# Reshaping a nanobody against a sigma-70 region 2 protein

The starting design is a nanobody modelled with all three CDR loops against its target, an RNA polymerase sigma-70 region 2 domain-containing protein from Planococcaceae.

Starting design: DVQLVESGGGLVQAGGSLRLSCAASGFNFRFSDMYWGRQAPGKGREWVSGISWMGGITAYAKSVKGRFTISRDNAKNTLYLQMNNLKPEDTALYYCARDSIFDPGIDYWGQGTQVTVSS

Target: MTIDEKLMTGILNREEQALSELYDRYHRILWNIARQNNPDQSVCEQLVTHVFRTVWTKPQDFMQNRKLLAMLIECCQSQNMISTNKI

Here is the predicted structure of the unmutated complex.
Amino acid sequence: MTIDEKLMTGILNREEQALSELYDRYHRILWNIARQNNPDQSVCEQLVTHVFRTVWTKPQDFMQNRKLLAMLIECCQSQNMISTNKI
Amino acid sequence: DVQLVESGGGLVQAGGSLRLSCAASGFNFRFSDMYWGRQAPGKGREWVSGISWMGGITAYAKSVKGRFTISRDNAKNTLYLQMNNLKPEDTALYYCARDSIFDPGIDYWGQGTQVTVSS
Repeated sequence: MTIDEKLMTGILNREEQALSELYDRYHRILWNIARQNNPDQSVCEQLVTHVFRTVWTKPQDFMQNRKLLAMLIECCQSQNMISTNKI
Repeated sequence: DVQLVESGGGLVQAGGSLRLSCAASGFNFRFSDMYWGRQAPGKGREWVSGISWMGGITAYAKSVKGRFTISRDNAKNTLYLQMNNLKPEDTALYYCARDSIFDPGIDYWGQGTQVTVSS
């Protein structure tokens, strides 16, 4: 069972520490992906927020027979703008 | 249960500084946007400052921009507001609030800490 599979199982079981560990593993990569296509730092935060919100609310969508990082990147590069600019 | 406890208020002369703290418990602080607000006597609540859950985005009300600095320490589950060059107009009850990225909407507030700025 890979580290990614253990983390996703924890998230499916609503273990918030597993989400924090997933964040620690992948947030820098996801930030860099978001920055490649978006000069606005606020948009980049919204994209990364969308990834972690979606993982938490729909974890089964990330438990497919594919690399987790690839699915996270695809979620990050989605055309849907999710967050409002509350800050 | 969600708990937000503000501290660091007090009486200070105009031009002085204070640092407010907001100790958080009962929720995942890391995944929450955090805010400071204030309420002066006889006035409505005013948004003061906010910081995103990732910490990369900060915003300030026009009346405090350049004088106040918001920050967060996720290891200590604590939100801060550094207030410099305080003015009598800054006199208010200061409170923090959280907005979880999983349940959007500001739904928890602390009881506040009093800041009084004398001329």

Numbering runs sequentially along each chain, without an antibody scheme. In CDR1, Arg30 forms a salt bridge with target Asp24, and Phe31 rests on target Leu19, Ser20 and Tyr23. CDR2 hydrogen-bonds to target Glu45 and sets its own Trp53 and Met54 against the helical surface. In CDR3, Phe102 meets target Leu19, Arg53 and Trp56. Other binder residues gather around Lys86 and Ile87 in the target's tail.

Every structure and binding effect here comes from computation, not experiment. Each round makes one replacement in the best design so far and is judged against it.

## Round 1: p.Pro104Glu

Problem: Pro104 in CDR3 has no steady contact with the target. What does glutamate do here?

Solution: Predicted binding stays about the same, and proline remains. Glu104 forms a salt bridge with target Arg53, but the attraction may only repay the cost of pulling both charges from water.

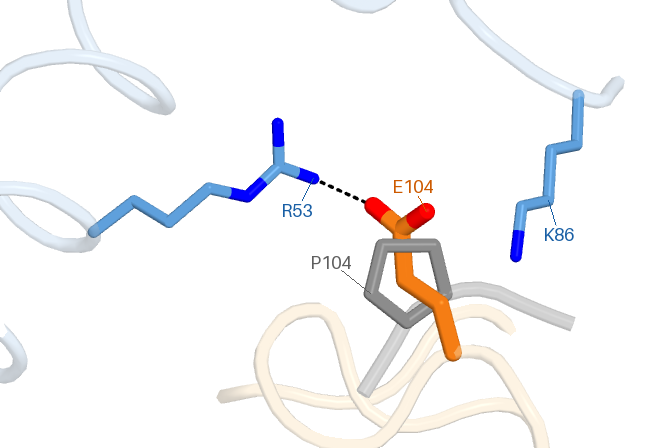
Binder p.Pro104Glu, with the old side chain gray, the new one orange, and target Arg53 and Lys86 blue. These views use one predicted model apiece and draw its polar contacts as dashes; the text follows the consensus of the predictions, so the two can differ.

## Round 2: p.Ile51Leu

Problem: Ile51 in CDR2 only grazes target Ile87. How does its isomer leucine compare?

Solution: No clear change in affinity is expected, so isoleucine stays. Leucine grazes the same residue, and contacts gained and lost elsewhere may cancel.

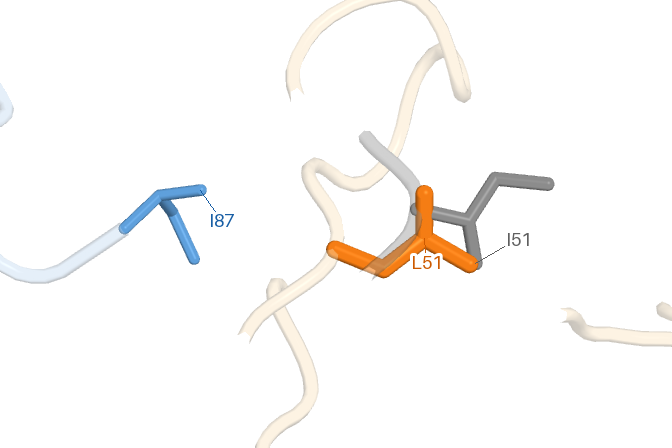
Binder p.Ile51Leu beside target Ile87.

## Round 3: p.Thr58Val

Problem: Thr58 in CDR2 brushes target Ile87. What happens when valine swaps its hydroxyl for a methyl group?

Solution: The prediction hardly moves, and threonine is retained. Val58 has no steady target contact, suggesting a peripheral position.

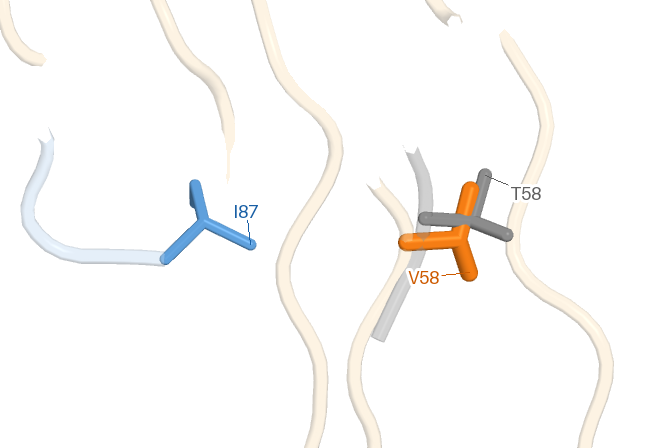
Binder p.Thr58Val with target Ile87.

## Round 4: p.Ile101Leu

Problem: Ile101 in CDR3 lies against target Thr49, and its backbone hydrogen-bonds to target Arg53. Does moving the side-chain branch matter?

Solution: Binding is predicted to be similar, so isoleucine stays. Leu101 trades both contacts for packing against target Arg53, while binder Phe102 shifts from that arginine to target Glu16. The exchange appears roughly even.

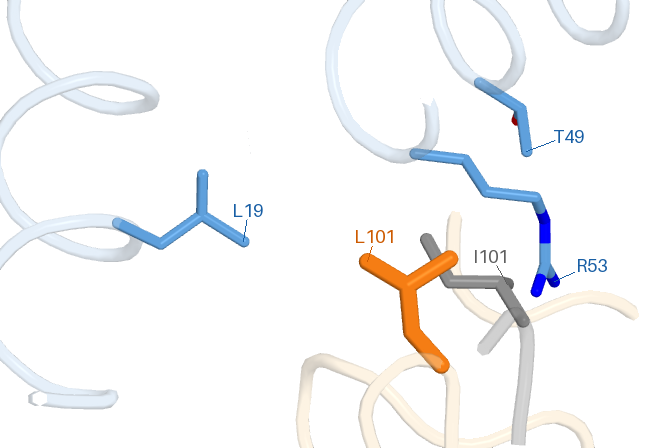
Binder p.Ile101Leu among target Leu19, Thr49 and Arg53.

## Round 5: p.Asn28His

Problem: Asn28 in CDR1 scarcely reaches target Glu16 and Ser20. How does a histidine ring fare?

Solution: Expected affinity is about level, and histidine is not adopted. The ring leans on target Glu16, but binder Arg30 loses its hydrogen bond to the backbone of target Ser20, possibly offsetting the new contact.

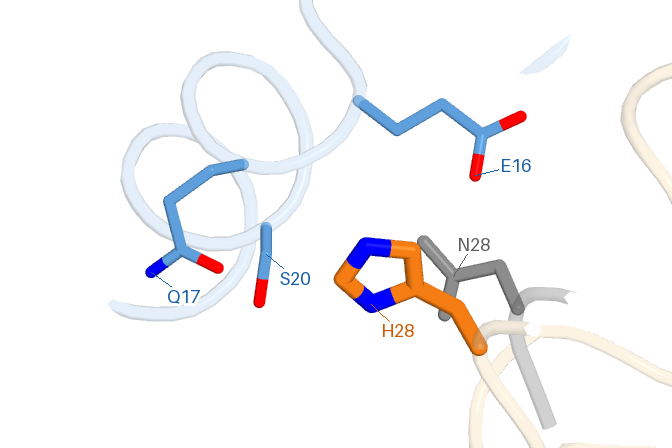
Binder p.Asn28His near target Glu16, Gln17 and Ser20.

## Round 6: p.Met54His

Problem: Met54 in CDR2 nestles against target Trp31, Glu45 and Val48. What follows from placing histidine there?

Solution: The result is a large predicted loss, and methionine stays. The complex cannot be modelled with confidence, so the new contacts are unknown. A rigid, polar ring probably suits this largely greasy site less than a flexible thioether does.

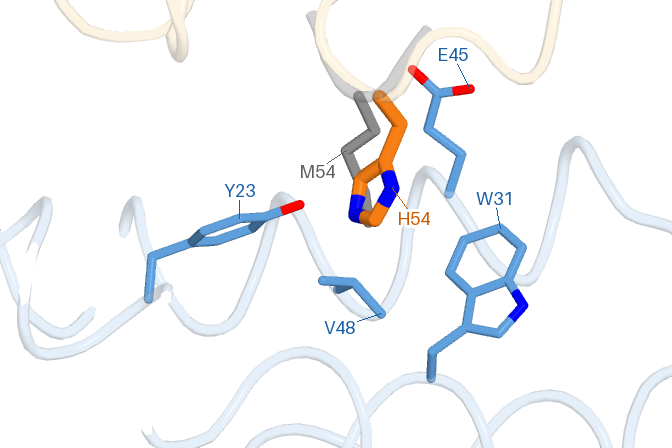
Binder p.Met54His with target Tyr23, Trp31, Glu45 and Val48.

## Round 7: p.Asn28Thr

Problem: Binder Asn28 still only skims target Glu16 and Ser20. What does threonine do in its place?

Solution: It is predicted to improve binding, and this becomes the best design so far. Thr28 hydrogen-bonds to target Glu16, although binder Arg30 loses its bond to the backbone of target Ser20. A hydroxyl is a good donor for a carboxylate, and threonine's branching may hold it in position.

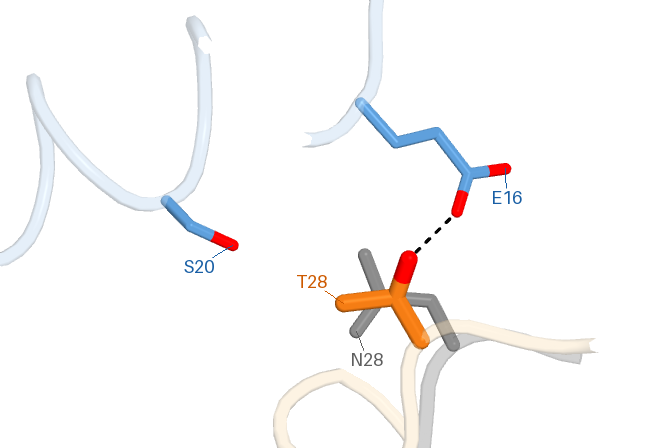
Binder p.Asn28Thr beside target Glu16 and Ser20.

## Round 8: p.Ser100Tyr

Problem: In the design now carrying Thr28, Ser100 of CDR3 makes no lasting target contact. What comes of the much larger tyrosine?

Solution: Predicted binding is essentially unchanged, and serine remains. Tyr100 hydrogen-bonds to target Glu16, while binder Ile101 comes away from target Thr49. Another donor may add little to a glutamate that already has a partner.

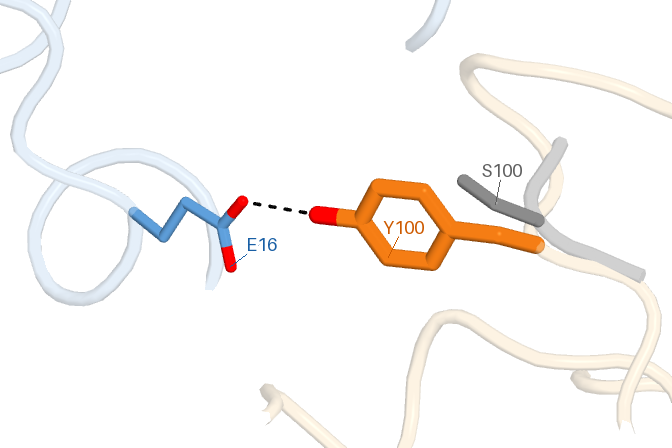
Binder p.Ser100Tyr with target Glu16.

## Round 9: p.Asp33Glu

Problem: Asp33 in CDR1 touches target Ile87. What if its charge extends one carbon farther?

Solution: Little change in affinity is expected, so aspartate stays. Glu33 keeps that contact and adds a salt bridge to target Arg53. Among other shifts, binder Thr28 and Trp53 lose their hydrogen bonds to target Glu16 and Thr49 respectively, which may cancel the benefit.

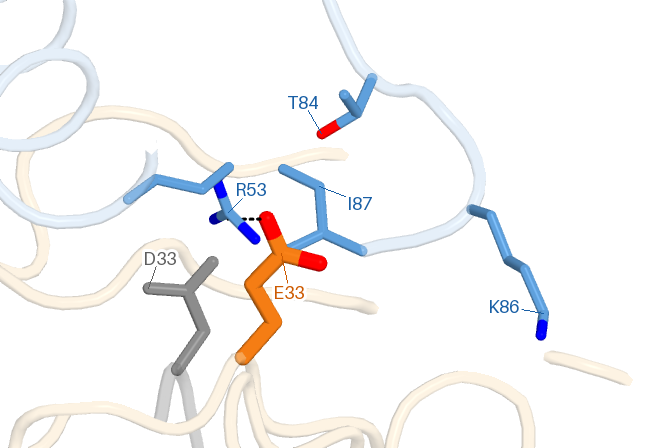
Binder p.Asp33Glu near target Arg53, Thr84, Lys86 and Ile87.

## Round 10: p.Trp53Asn

Problem: Trp53 in CDR2 presses against target Tyr23 and Thr49, hydrogen-bonding to the latter. How does asparagine, a smaller hydrogen-bond donor, compare?

Solution: It is expected to reduce affinity sharply, and tryptophan is kept. No reliable placement of the binder emerges. The broad indole surface is probably what a small amide cannot replace.

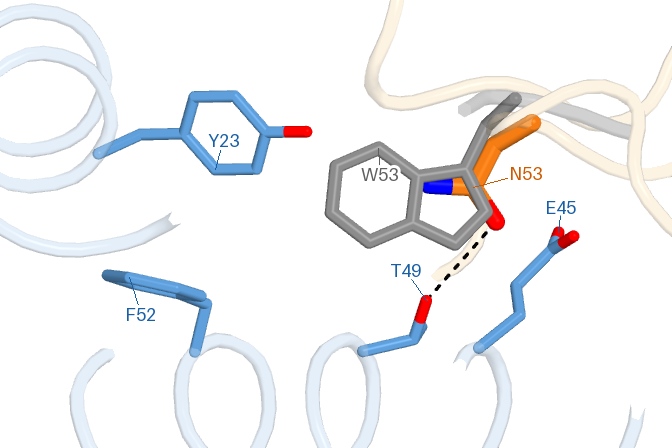
Binder p.Trp53Asn among target Tyr23, Glu45, Thr49 and Phe52.

## Round 11: p.Phe102Arg

Problem: Phe102 in CDR3 sits against target Leu19, Arg53 and Trp56. What is the effect of arginine?

Solution: A large loss is predicted, so phenylalanine stays. Arg102 touches target Trp56 and forms a salt bridge with target Glu16, but leaves target Leu19 and Arg53; binder Ile101 also loses target Thr49. The ion pair probably cannot compensate for putting a charge on a hydrophobic patch near another arginine.

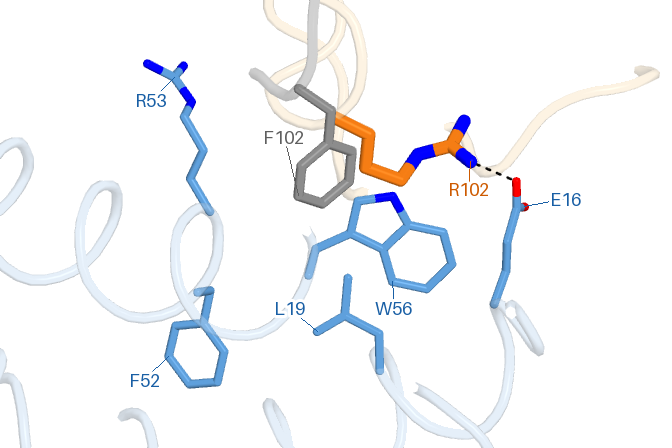
Binder p.Phe102Arg with target Glu16, Leu19, Phe52, Arg53 and Trp56.

## Round 12: p.Gly50Phe

Problem: Gly50 in CDR2 makes glancing contact with target Ile87. What does adding an aromatic side chain do?

Solution: It is predicted to impair binding, and glycine remains. Phe50 finds no steady target partner, and binder Asp33 and Tyr35 both lose target Ile87. The ring may crowd the target's tail out of its resting place.

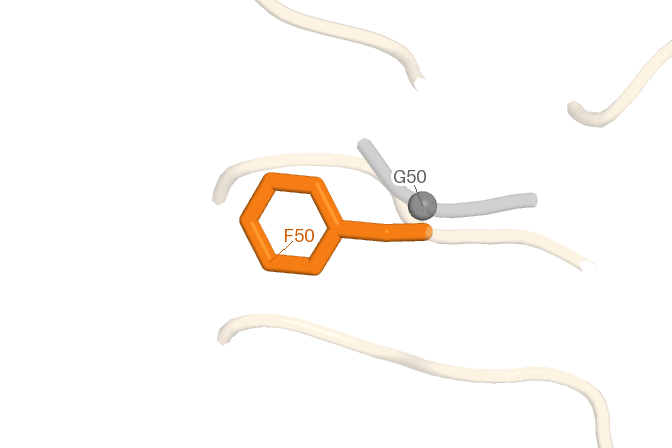
Binder p.Gly50Phe, with no target residue near enough to draw.

## Round 13: p.Phe31Arg

Problem: Phe31 in CDR1 now covers target Leu19 and Ser20. How does arginine fare on this helix, which also bears acidic residues?

Solution: Affinity is expected to fall steeply, and phenylalanine is retained. The modelled arrangement is too uncertain to assign contacts. A charged group is likely a poor substitute for a nonpolar ring over target Leu19.

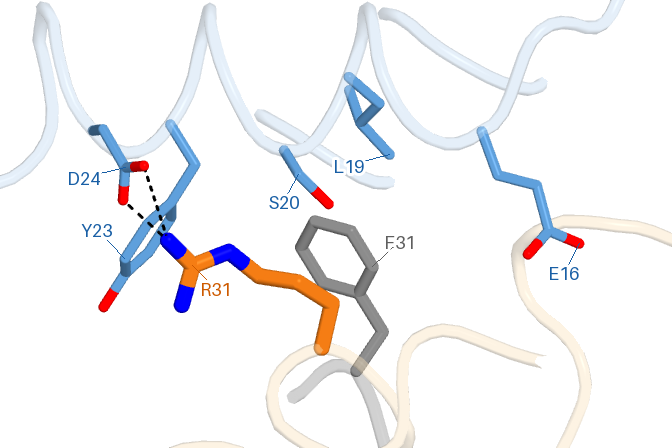
Binder p.Phe31Arg near target Glu16, Leu19, Ser20, Tyr23 and Asp24.

## Round 14: p.Met54Leu

Problem: Binder Met54 contacts target Trp31, Glu45 and Val48. What happens with leucine, similarly hydrophobic but branched?

Solution: This is a predicted loss, though smaller than with histidine, and methionine stays. Leu54 keeps target Glu45 and Val48 but exchanges target Trp31 for Tyr23. The site seems to reward methionine's reach and flexibility as well as its hydrophobicity.

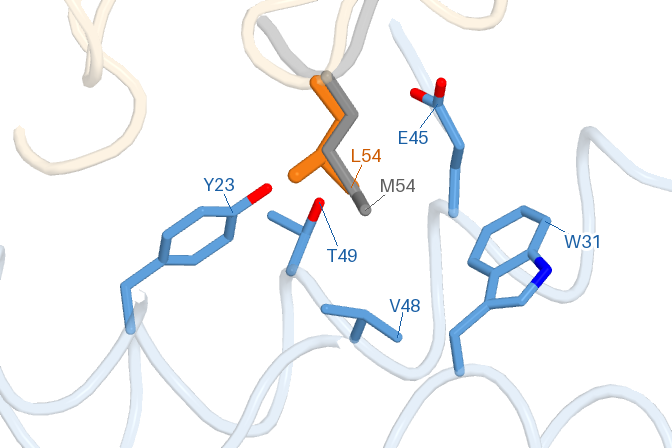
Binder p.Met54Leu among target Tyr23, Trp31, Glu45, Val48 and Thr49.

## Round 15: p.Ile57Arg

Problem: Ile57 in CDR2 lies against target Ser42, Glu45 and Ile87. What does a positive charge do here?

Solution: The replacement is expected to reduce affinity and is dropped. Arg57 keeps target Ser42 and forms a salt bridge with target Glu45, but loses target Ile87, while binder Ile101 leaves target Thr49. Nonpolar packing between the target's helix and tail may be worth more than the ion pair.

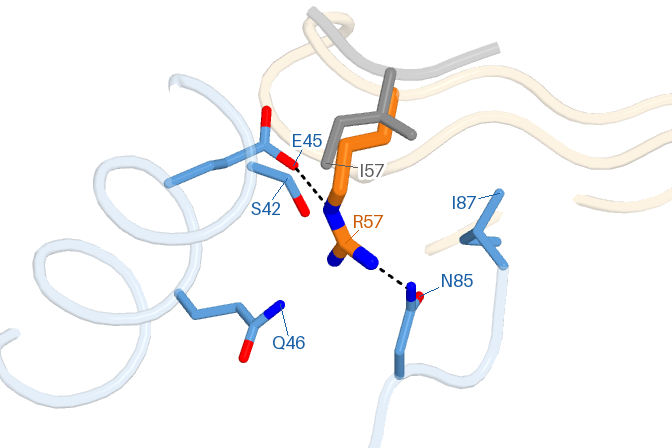
Binder p.Ile57Arg with target Ser42, Glu45, Gln46, Asn85 and Ile87.

## Round 16: p.Thr58Ile

Problem: Binder Thr58 lightly touches target Ile87. Does the larger, nonpolar isoleucine make a difference?

Solution: Predicted binding holds steady, and threonine stays. Ile58 makes the same faint contact, which, like the valine result, suggests that this side chain contributes little.

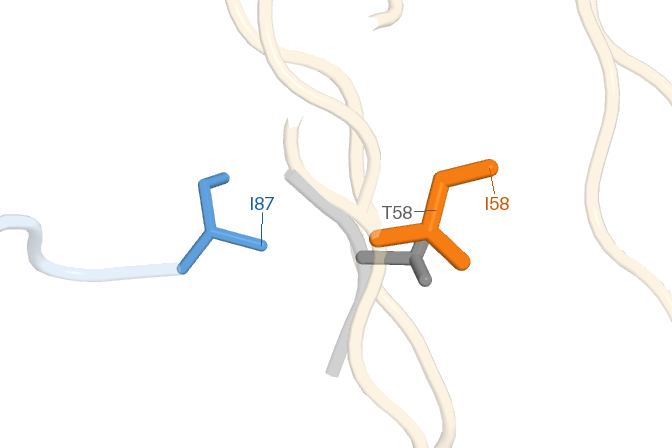
Binder p.Thr58Ile beside target Ile87.

## Round 17: p.Phe31Trp

Problem: Binder Phe31 rests on target Leu19 and Ser20. How does a larger aromatic group compare?

Solution: Affinity is expected to stay about the same, so phenylalanine remains. The tryptophan keeps both contacts and also reaches target Tyr23 and Phe52. Either ring seems to cover the patch adequately; the contacts do not explain why the extra packing earns nothing.

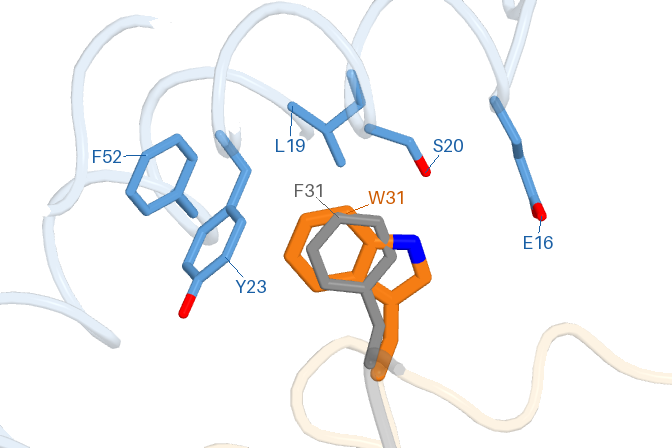
Binder p.Phe31Trp with target Glu16, Leu19, Ser20, Tyr23 and Phe52.

## Round 18: p.Thr28Ser

Problem: Binder Thr28 hydrogen-bonds to target Glu16. What happens when serine keeps the hydroxyl and removes the methyl group?

Solution: Serine is predicted to impair binding, and threonine is kept. Ser28 still bonds to target Glu16, so that bond alone cannot explain threonine's advantage. The methyl group may restrict the hydroxyl's rotation or supply a little packing.

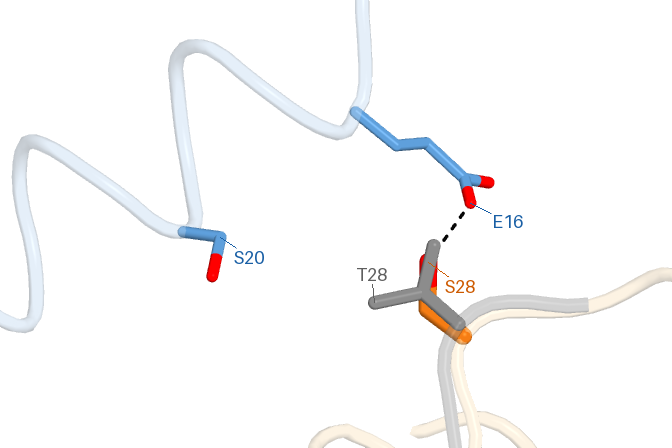
Binder p.Thr28Ser near target Glu16 and Ser20.

## Round 19: p.Phe102Leu

Problem: Binder Phe102 meets target Leu19, Arg53 and Trp56. What does the smaller, aliphatic leucine do?

Solution: It brings a predicted gain and is carried forward. Leu102 keeps target Leu19 and Trp56 and trades target Arg53 for Glu16, while binder Arg30 gains a hydrogen bond to target Ser20. Unlike arginine, leucine keeps the patch nonpolar, and its smaller size may let the loops settle more comfortably than phenylalanine does.

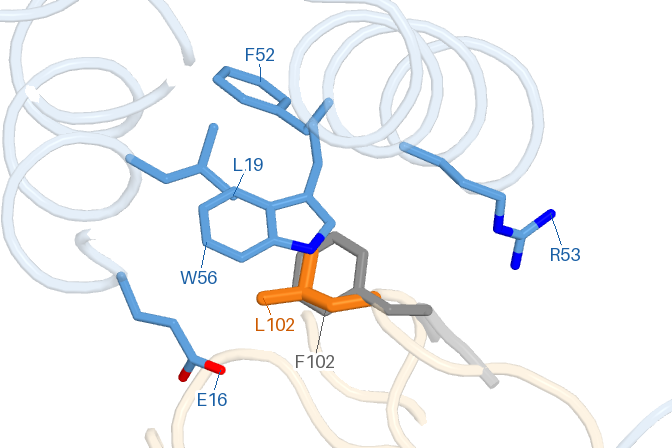
Binder p.Phe102Leu among target Glu16, Leu19, Phe52, Arg53 and Trp56.

## The final design: p.Asn28Thr+p.Phe102Leu

The best design overall is: DVQLVESGGGLVQAGGSLRLSCAASGFTFRFSDMYWGRQAPGKGREWVSGISWMGGITAYAKSVKGRFTISRDNAKNTLYLQMNNLKPEDTALYYCARDSILDPGIDYWGQGTQVTVSS

Together, its two replacements give a large predicted gain over the starting design. The interface is modelled with moderate confidence.

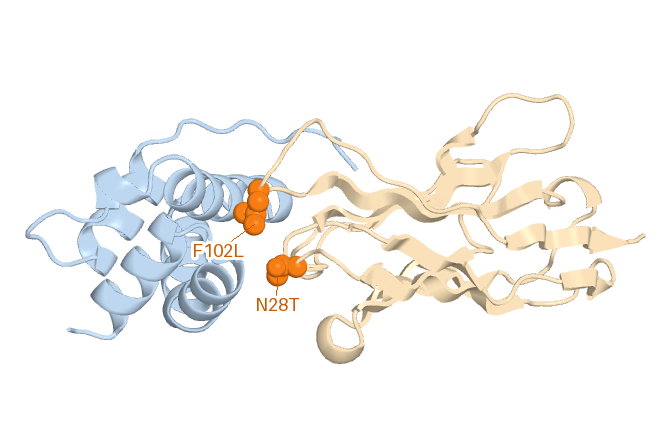
The whole final complex, with the target pale blue, the binder pale orange, and the side chains from p.Asn28Thr+p.Phe102Leu as orange spheres.

## What this target wants from a binder

The predictions favor well-fitted hydrophobic side chains against the target's helices. On the binder, that means phenylalanine or tryptophan at 31 over target Leu19, tryptophan at 53 against target Tyr23 and Thr49, and methionine at 54 reaching target Trp31. They also favor isoleucine at 57 between the target's helix and tail, and leucine at 102 against target Leu19 and Trp56.

Among polar contacts, they favor threonine at binder position 28, facing target Glu16. The final model also retains salt bridges from binder Arg30 to target Asp24 and from binder Asp99 to target Lys86, along with hydrogen bonds from binder Ser52 and Gly56 to target Glu45, though those binder positions were never varied.

The predictions argue against arginine at binder positions 31, 57 and 102, a small polar residue at 53, histidine or leucine at 54, and a bulky ring in place of glycine at 50. The replacements tried at 33, 51, 58, 100, 101 and 104 make little difference. No added salt bridge brings a predicted gain, so the predictions favor preserving nonpolar fit over adding charge pairs.